# Designing a nanobody against sporulation protein YqfC

A tyrosine set among isoleucines marks the site on YqfC, a sporulation protein from a Syntrophomonadaceae bacterium. The site is made of strands and their adjoining loops.

Target sequence: MPRNPGDKIEKLMGDMLDLPKDLVLELPRLIIIGNKELYLQNHKGIIDYSHELIRINLVRGYLEVQGESLQIRTIIPDEITIAGKISGVKFIE

Starting nanobody: DVQLVESGGGLVQPGGSLRLSCAASESISSDDIMAWYRQGPGEQRELVAVIQPNDKPIYADSVKGRFTISRDNAKNMVYLLMSNLRPEDTAVYYCNRETREPWGQGTQVTVSS

Structure prediction before any mutation:
């Protein structure tokens, strides 16, 4: 079964950066493909959702995605996929 | 696996209302994230509404102020109250629990001028 690309990158980064693997699994993980698709893992729910702005809770603070024609494609307990024309991404604590 | 069955779709005039229902084959936890999606002809499936465990609903811009998501945990039901319907709301509507596939068959909503 194909896995989320973020799972493979997460494991590799943990090994390469000499971080505790338990800590890496708890952090929000963000993967952006071009300016068109964004994958966010370990989210804590949606705060705001519009075509120009999406805000998503994190363990600390929130993620702000700015753009045009933004849509949430999928939402599952540990992953949200956003598509559209992404113009900005900010972690806000 | 929980099976979800959508119902309540139909043909309505612009400005009309419909209430969609989503019934689960077995118990749904109050901690589940439940959502409605829709797919219009030739379009990708889009998220329409979400009800989160804190009962805060989230809506797509295209339906804010017109659609209301709710749930009845005692009956294992999720609802989508659609009002002031527009031709652009024509689509197959799907209920989904945010844990896994597969999707149900959906319920067709047609808003005809």
């Amino acid at each position: 079964m194909p896995r989320n690309p973020g799972d493979k990158i997460e494991k590799l980064m943990g090994d390469m950066l000499d971080l505790p693997k338990d800590l890496v699994l708890e952090l929000p993980r963000l993967i952006i493909i071009g300016n068109k698709e964004l994958y966010l893992q370990n989210h804590k729910g949606i705060i705001d959702y519009s075509h120009e702005l999406i805000r998503i809770n994190l363990v600390r603070g929130y993620l702000e995605v700015q753009g045009e024609s933004l849509q949430i494609r999928t939402i599952i307990p540990d992953e949200i996929t956003i598509a559209g024309k992404i113009s900005g991404v900010k972690f806000i604590e | 696996d929980v099976q979800l069955v959508e119902s309540g779709g139909g043909l309505v005039q612009p400005g009309g209302s419909l209430r969609l229902s989503c019934a689960a084959s077995e118990s749904i936890s109050s901690d589940d994230i439940m959502a409605w999606y829709r797919q219009g002809p030739g379009e990708q499936r889009e998220l329409v509404a979400v009800i989160q465990p804190n009962d805060k609903p989230i809506y797509a811009d295209s339906v804010k102020g017109r659609f209301t998501i709710s749930r009845d945990n005692a009956k294992n039901m999720v609802y989508l109250l659609m009002s002031n319907l527009r031709p652009e709301d024509t689509a197959v509507y799907y209920c989904n629990r945010e844990t896994r596939e597969p999707w149900g068959q959906g319920t067709q909503v047609t808003v005809s001028s």

All structures here are computed, and every gain or loss of binding is a prediction that no measurement has confirmed. Residues are numbered sequentially along each chain, not by an antibody scheme.

At the start, the target's Tyr49 lies against the binder's framework Leu47 and CDR2 Ile58. The binder's Ile33 and Val50 meet target Ile75, its Glu98 rests on target Ile76 and Pro77, and its Gln52 hydrogen-bonds to the backbone of target Ile46. All changes are in the binder. Each mutant is made from, and compared with, the best design so far, called the parent.

1. Changing glutamate 98 to arginine in CDR3 gives a mutant that ranks about level with the parent, which is kept. The glutamate lies against target Ile76 and Pro77, whereas the arginine only grazes Ile76. The binder's Tyr37 gains a hydrogen bond to the backbone of target Ile75. Reversing the charge makes little difference, which suggests that charge is not what matters here.

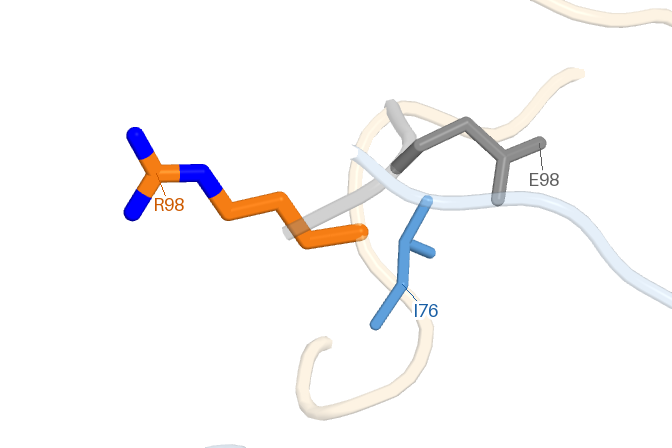
Glutamate 98 to arginine beside target Ile76, with the old side chain gray, the new one orange and the target blue. The close-ups each come from a single predicted structure, whose polar contacts are dashed; the text counts only contacts that most of the models share.

2. Threonine 99 to serine, also in CDR3, is predicted to be harmless but no improvement, and is not carried forward. The threonine has no steady contact with the target. Serine, which keeps the hydroxyl and drops a methyl group, meets target Thr74 and hydrogen-bonds to the backbone of Ile75. New contacts evidently do not guarantee a better design.

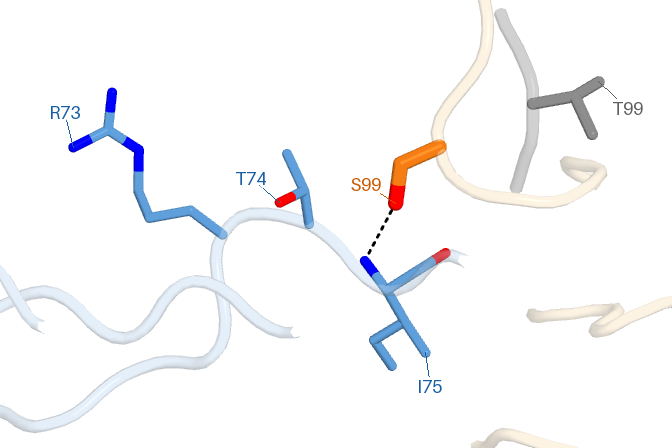
Threonine 99 to serine, with target Arg73, Thr74 and Ile75.

3. Tyrosine 59 to tryptophan in CDR2, together with threonine 99 to alanine, scores below the parent. Before the changes, binder Tyr59 just brushes target Tyr49 and binder Thr99 has no lasting partner. The mutant cannot be placed on the target with confidence, so contacts do not explain the loss.

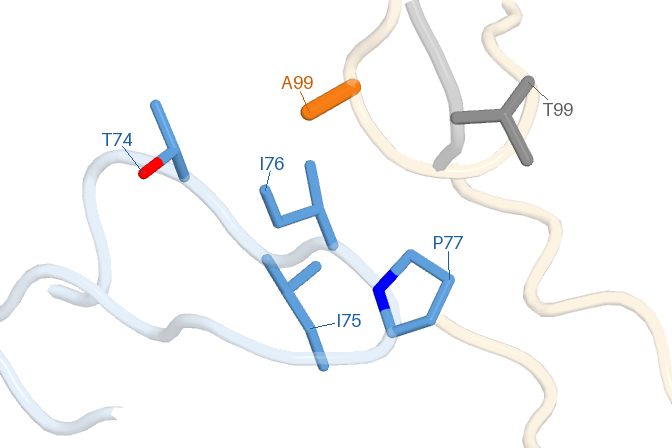
Threonine 99 to alanine, overlaid on the parent's pose near target Thr74 to Pro77.

4. Pairing tyrosine 59 to tryptophan with threonine 99 to valine ranks worse. Valine keeps the shape of threonine without its hydroxyl, and again no reliable complex emerges. The bulky tryptophan is common to this mutant and the last, but so is the missing hydroxyl at 99, and either could be responsible.

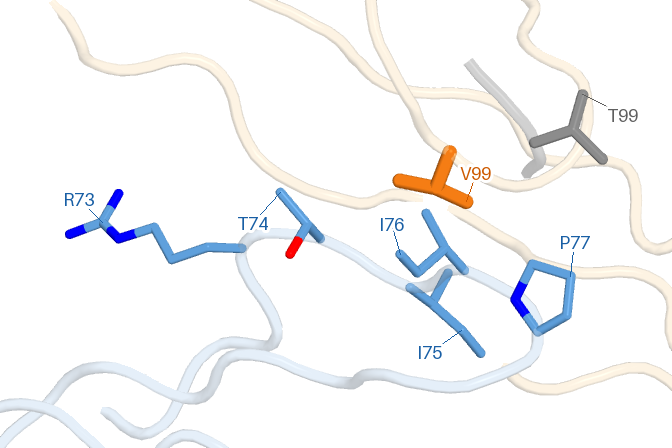
Threonine 99 to valine, overlaid on the parent's pose near target Arg73 to Pro77.

5. With glutamine 52 to alanine in CDR2 and glutamate 98 to tryptophan, predicted binding is weaker. Alanine has no amide to reach the backbone of target Ile46, and tryptophan brings a large ring to the position facing target Ile76 and Pro77. Both are plausible costs, but the mutant's placement is too uncertain to show either.

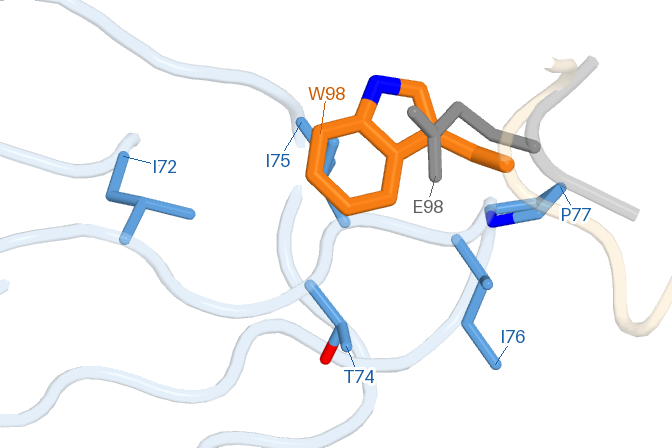
Glutamate 98 to tryptophan, set on the parent's pose by target Ile75, Ile76 and Pro77.

6. The combination of glutamine 52 to leucine and glutamate 98 to methionine is predicted to be harmful. Both changes replace a polar side chain with a greasy one of similar size, and leucine cannot supply the hydrogen bond to target Ile46. With no dependable model of the complex, that lost bond is only a possible cause.

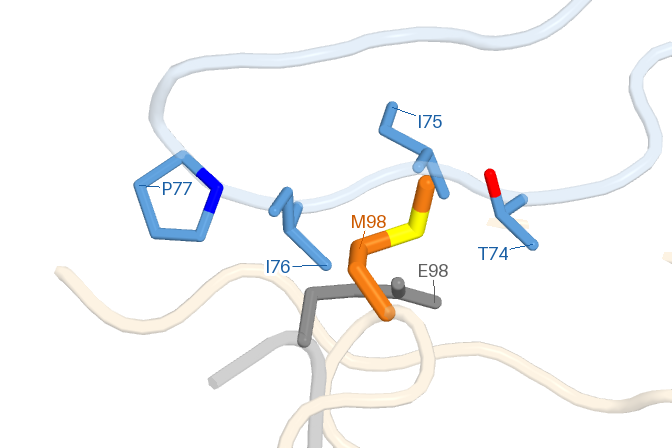
Glutamate 98 to methionine, set on the parent's pose by target Thr74 to Pro77.

7. Valine 50 to leucine in CDR2 scores about the same as the parent, and valine stays. The longer side chain lies on target Ile46, where the valine lies on target Ile75. Exchanging one isoleucine partner for another appears to be an even hydrophobic trade.

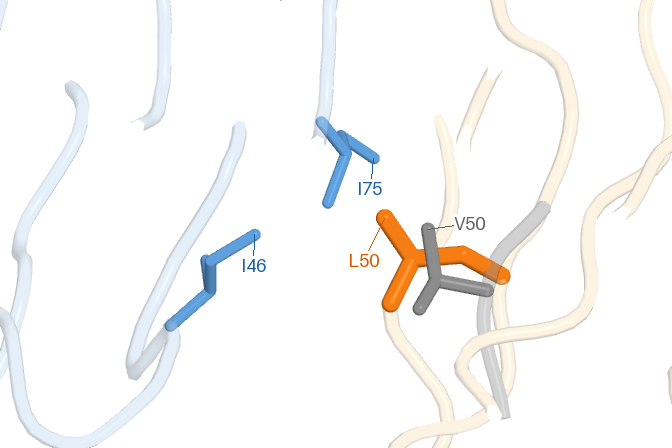
Valine 50 to leucine, with target Ile46 and Ile75.

8. The mutant carrying isoleucine 58 to phenylalanine and glutamate 98 to valine ranks worse. In the parent, Ile58 fits against target Ile46, Ile47 and Tyr49, and Glu98 against target Ile76 and Pro77. A rigid ring may suit the first patch less well than a branched chain, but there is no trustworthy complex to inspect and neither change is tested alone.

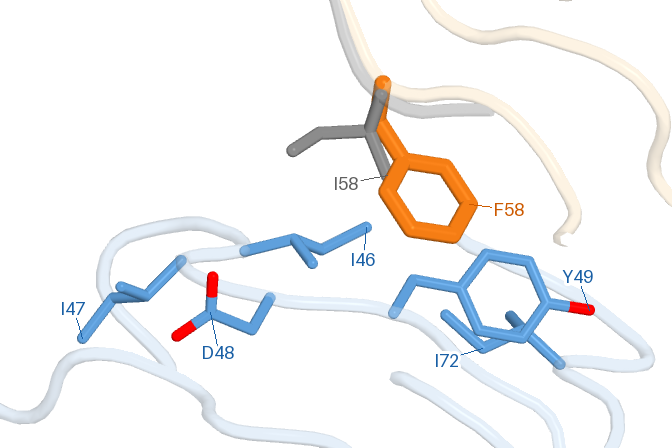
Isoleucine 58 to phenylalanine, overlaid on the parent's pose near target Ile46, Ile47 and Tyr49.

9. Isoleucine 33 to methionine in CDR1, with glutamate 98 to glycine, scores above the parent, and both changes are carried forward. Methionine takes over the isoleucine's contact with target Ile75. Glycine only skims target Ile75, Ile76 and Pro77, while the binder's Arg100 comes to rest on Ile76. Removing the side chain at 98 may let CDR3 settle against this hydrophobic stretch, although the credit belongs to the pair.

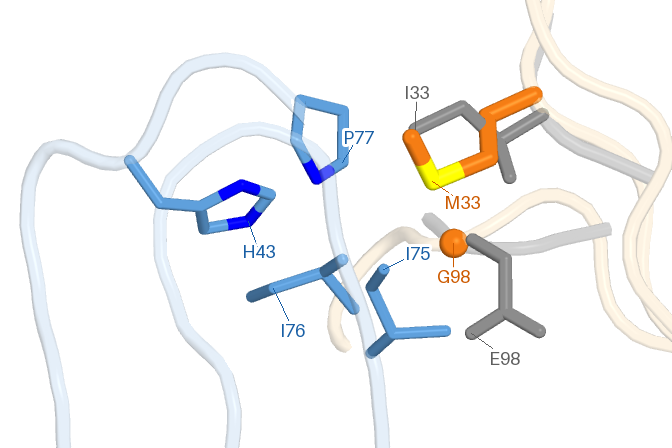
Isoleucine 33 to methionine and glutamate 98 to glycine, with target His43, Ile75, Ile76 and Pro77.

10. After isoleucine 58 to valine, predicted binding is essentially unchanged, and the parent keeps its isoleucine. Both side chains reach target Ile46 and Tyr49, so the extra carbon seems dispensable. The binder's Met33 adds a contact with target Ile76, and its Gln52 one with target Gly45, without evident benefit.

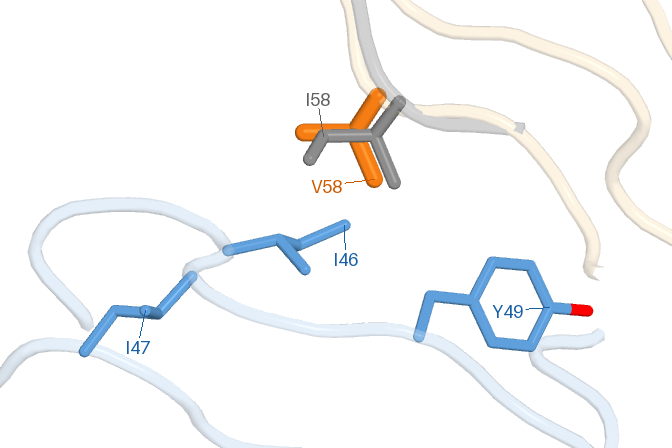
Isoleucine 58 to valine, with target Ile46, Ile47 and Tyr49.

11. Glycine 98 to threonine plus threonine 99 to isoleucine ranks worse than the parent. Position 98 stays in faint contact with target Ile76 and Pro77, while position 99 goes from brushing Ile76 to lying on target Thr74. The binder's Arg100 loses its place on target Ile76. Neighbouring branched side chains may stiffen the loop in a less suitable shape.

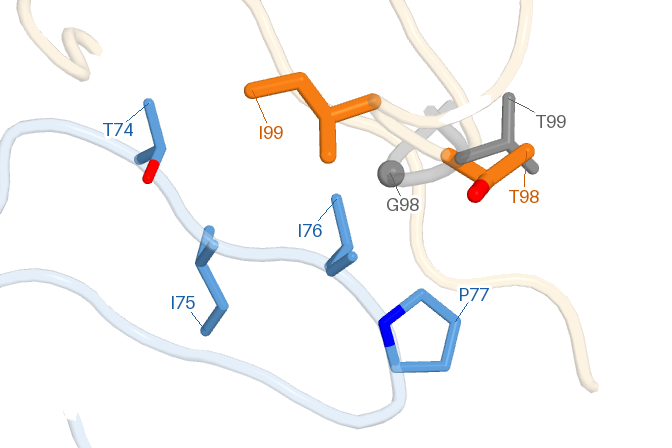
Glycine 98 to threonine and threonine 99 to isoleucine, with target Thr74 to Pro77.

12. Glutamine 52 to valine with glycine 98 to alanine scores far below the parent. The glutamine both leans on target Ile46 and bonds to its backbone, and a valine side chain cannot make that bond. Alanine adds only a methyl group, but it also restricts the backbone. The mutant has no clear placement on the target, so the share of each change is unknown.

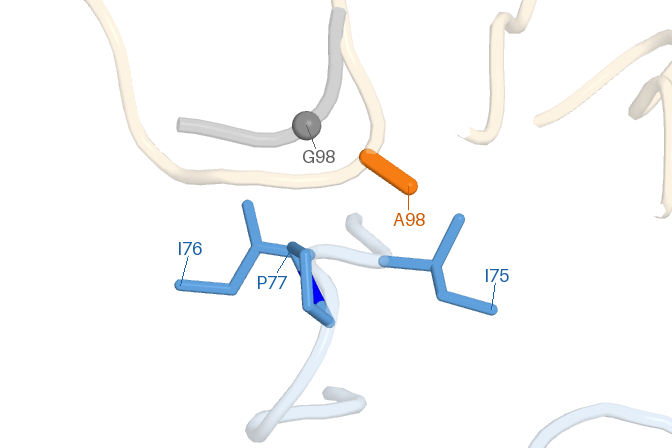
Glycine 98 to alanine, set on the parent's pose by target Ile75, Ile76 and Pro77.

13. Proline 57 to isoleucine in CDR2 makes predicted binding much stronger, and this mutant becomes the parent. Neither residue has a steady contact with the target, so the effect appears indirect. The binder's Lys56 now lies against target Ile47, its Gln52 against target Gly45 and its Met33 against target Ile76, while its Asp61 leaves target His51. Proline constrains the backbone, and replacing it may let CDR2 fit the target's strand better. The same Met33 and Gln52 contacts appear in mutant 10 without a gain, so they are unlikely to be the whole reason.

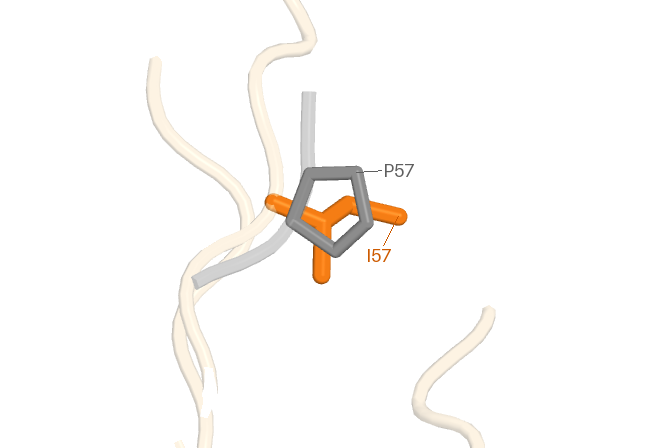
Proline 57 to isoleucine, with no target residue near enough to be drawn.

14. Glycine 98 to valine and threonine 99 to leucine are together predicted to be very harmful. Valine makes a firmer contact with target Pro77 than glycine does, and the light touch at 99 moves from target Ile76 to Pro77. However, the salt bridge between binder Arg100 and target Glu79 breaks. Binder Met33 and Gln52 also let go of target Ile76 and Gly45 respectively, while binder Asp61 returns to target His51. Added bulk in CDR3 seems to buy local contact at the expense of the wider fit.

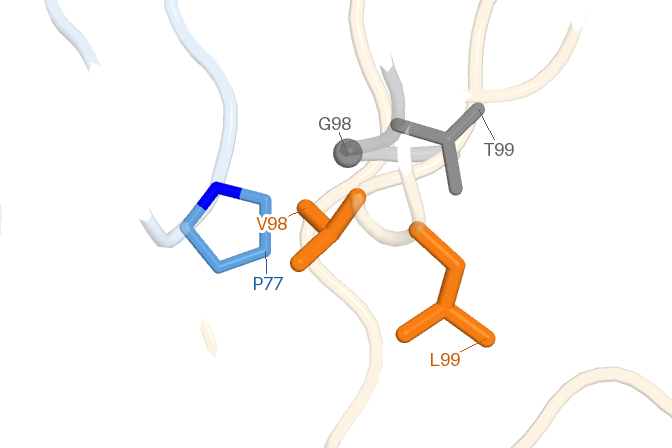
Glycine 98 to valine and threonine 99 to leucine, with target Pro77.

15. A mutant with lysine 56 to tyrosine and tyrosine 59 to methionine, both in CDR2, ranks worse. The new tyrosine lies on target Ile47 and bonds to its backbone just as the lysine does, and position 59 still only grazes target Tyr49. Binder Asp61 regains its contact with target His51. These small differences leave the loss unexplained.

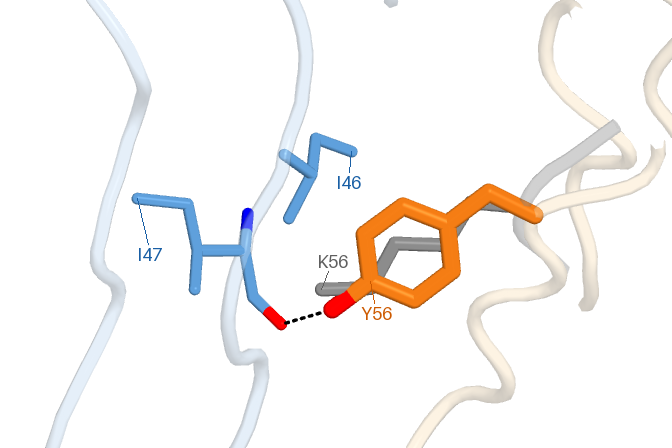
Lysine 56 to tyrosine, with target Ile46 and Ile47.

16. Methionine 33 to isoleucine, combined with tyrosine 59 to histidine, is predicted to be helpful and gives the new parent. The restored isoleucine covers target Ile75, Ile76 and Pro77 as methionine does, and histidine, like tyrosine, hardly meets target Tyr49. The differences lie nearby. Binder Leu47 and Asp61 gain backbone hydrogen bonds with target Tyr49, and binder Ile58 reaches target Ile47 as binder Lys56 releases it. Asp61 also no longer sits close to the like charge of target Glu52. A better fit around Tyr49 could account for the gain, though neither change is isolated.

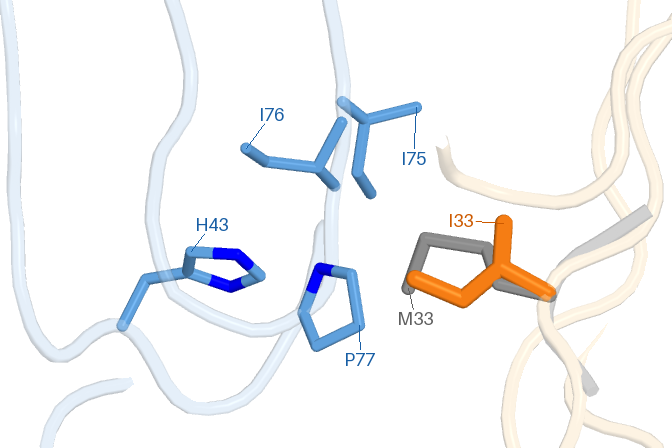
Methionine 33 to isoleucine, with target His43, Ile75, Ile76 and Pro77.

17. With isoleucine 33 to valine and glycine 98 to phenylalanine, predicted binding is far weaker. The shorter valine holds only target Ile75, and the ring takes over Ile76 and Pro77. Binder Thr99 now lies on target Ile75 and bonds to its backbone, while binder Tyr37 loses its own bond there and its contact with target Thr74. Binder Gln44 no longer rests on target Arg73. CDR3 appears to gain its contacts at the framework's expense.

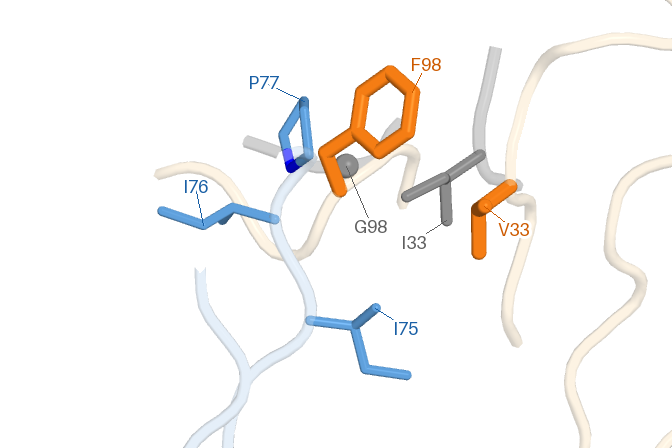
Isoleucine 33 to valine and glycine 98 to phenylalanine, with target Ile75, Ile76 and Pro77.

18. Threonine 99 to asparagine scores below the parent. Where threonine merely brushes target Ile76, asparagine lies on target Thr74 and hydrogen-bonds both to it and to the backbone of Arg73. Binder Tyr37 leaves target Thr74 and moves its hydrogen bond from the backbone of Ile75 to that of Arg73. Binder Val50 gains target Ile75, but binder Gln44 stops resting on Arg73, and binder Asp61 is again near target Glu52. The new polar contacts seem to be worth less than the framework arrangement they disturb.

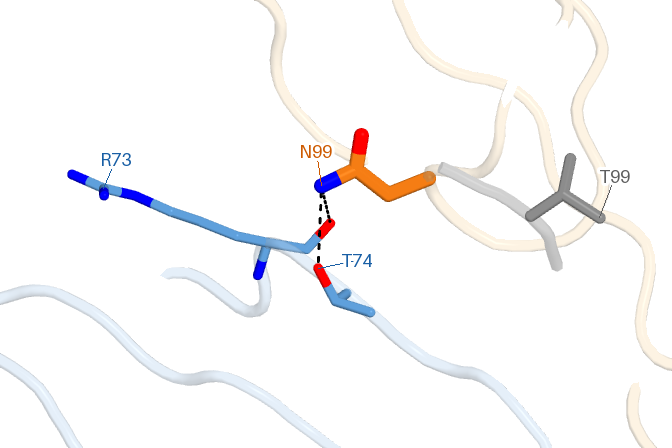
Threonine 99 to asparagine, with target Arg73 and Thr74.

19. Isoleucine 33 to threonine, with arginine 100 to asparagine in CDR3, ranks far worse. The smaller, polar threonine keeps no steady hold on target Ile75, Ile76 or Pro77. Asparagine, short and neutral, cannot form the salt bridge to target Glu79 and scarcely reaches Ile76. The binder shifts on the target, and its Gln44 slips off target Arg73. Both the hydrophobic loss and the ionic one probably count, in unknown proportions.

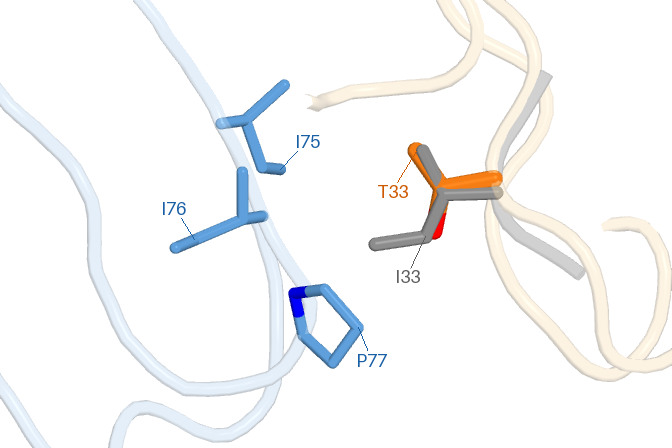
Isoleucine 33 to threonine, with target Ile75, Ile76 and Pro77.

The best design overall is mutant 16, which ranks far better than the start and has a confidently predicted interface. Its net changes are proline 57 to isoleucine, tyrosine 59 to histidine and glutamate 98 to glycine. None of these residues makes more than a glancing contact, so they probably act through the fit of their neighbours.

Final nanobody: DVQLVESGGGLVQPGGSLRLSCAASESISSDDIMAWYRQGPGEQRELVAVIQPNDKIIHADSVKGRFTISRDNAKNMVYLLMSNLRPEDTAVYYCNRGTREPWGQGTQVTVSS

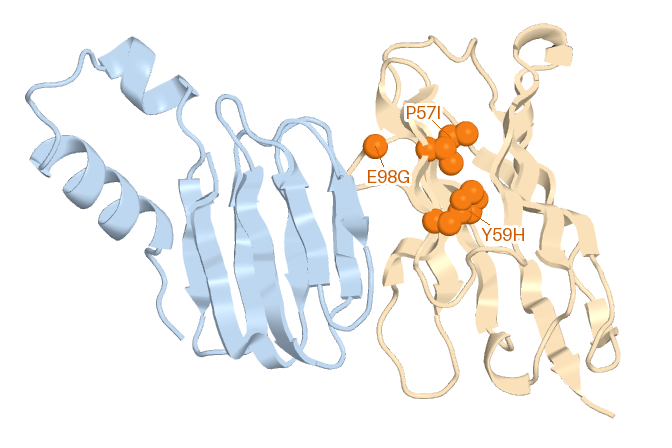
The final complex, with the target pale blue, the binder pale orange and the side chains that differ from the start as orange spheres.

Against YqfC, the predictions favor a binder that covers the hydrophobic patches with aliphatic side chains and hydrogen-bonds to the backbone beside them. Around target Tyr49, the binder's Leu47, Ile58 and Ala60 supply the cover, with valine tolerated at 58, and its Leu47 and Asp61 add backbone bonds. Over target Ile75, Ile76 and Pro77, binder position 33 does best with a sizeable hydrophobic residue, isoleucine or methionine.

The favored polar contacts join binder Gln52 to the backbone of target Ile46, binder Tyr37 to the backbone of target Ile75, binder Gln44 to target Arg73 and binder Glu46 to target Gln71. A long, positive side chain suits binder position 100, where arginine lies on target Ile76 and pairs with Glu79. Behind these contacts, the predictions favor isoleucine over proline at binder position 57, the clearest single gain, along with glycine at 98 and histidine at 59, each tested only alongside another change.

The predictions disfavor asparagine at binder position 99, where threonine or serine serves. On the weaker evidence of paired changes, they also disfavor nonpolar residues at 52 or 99, tryptophan at 59, shorter side chains at 33 or 100, and putting a side chain back at 98. Extra CDR3 contacts are best avoided when they displace those the binder already makes.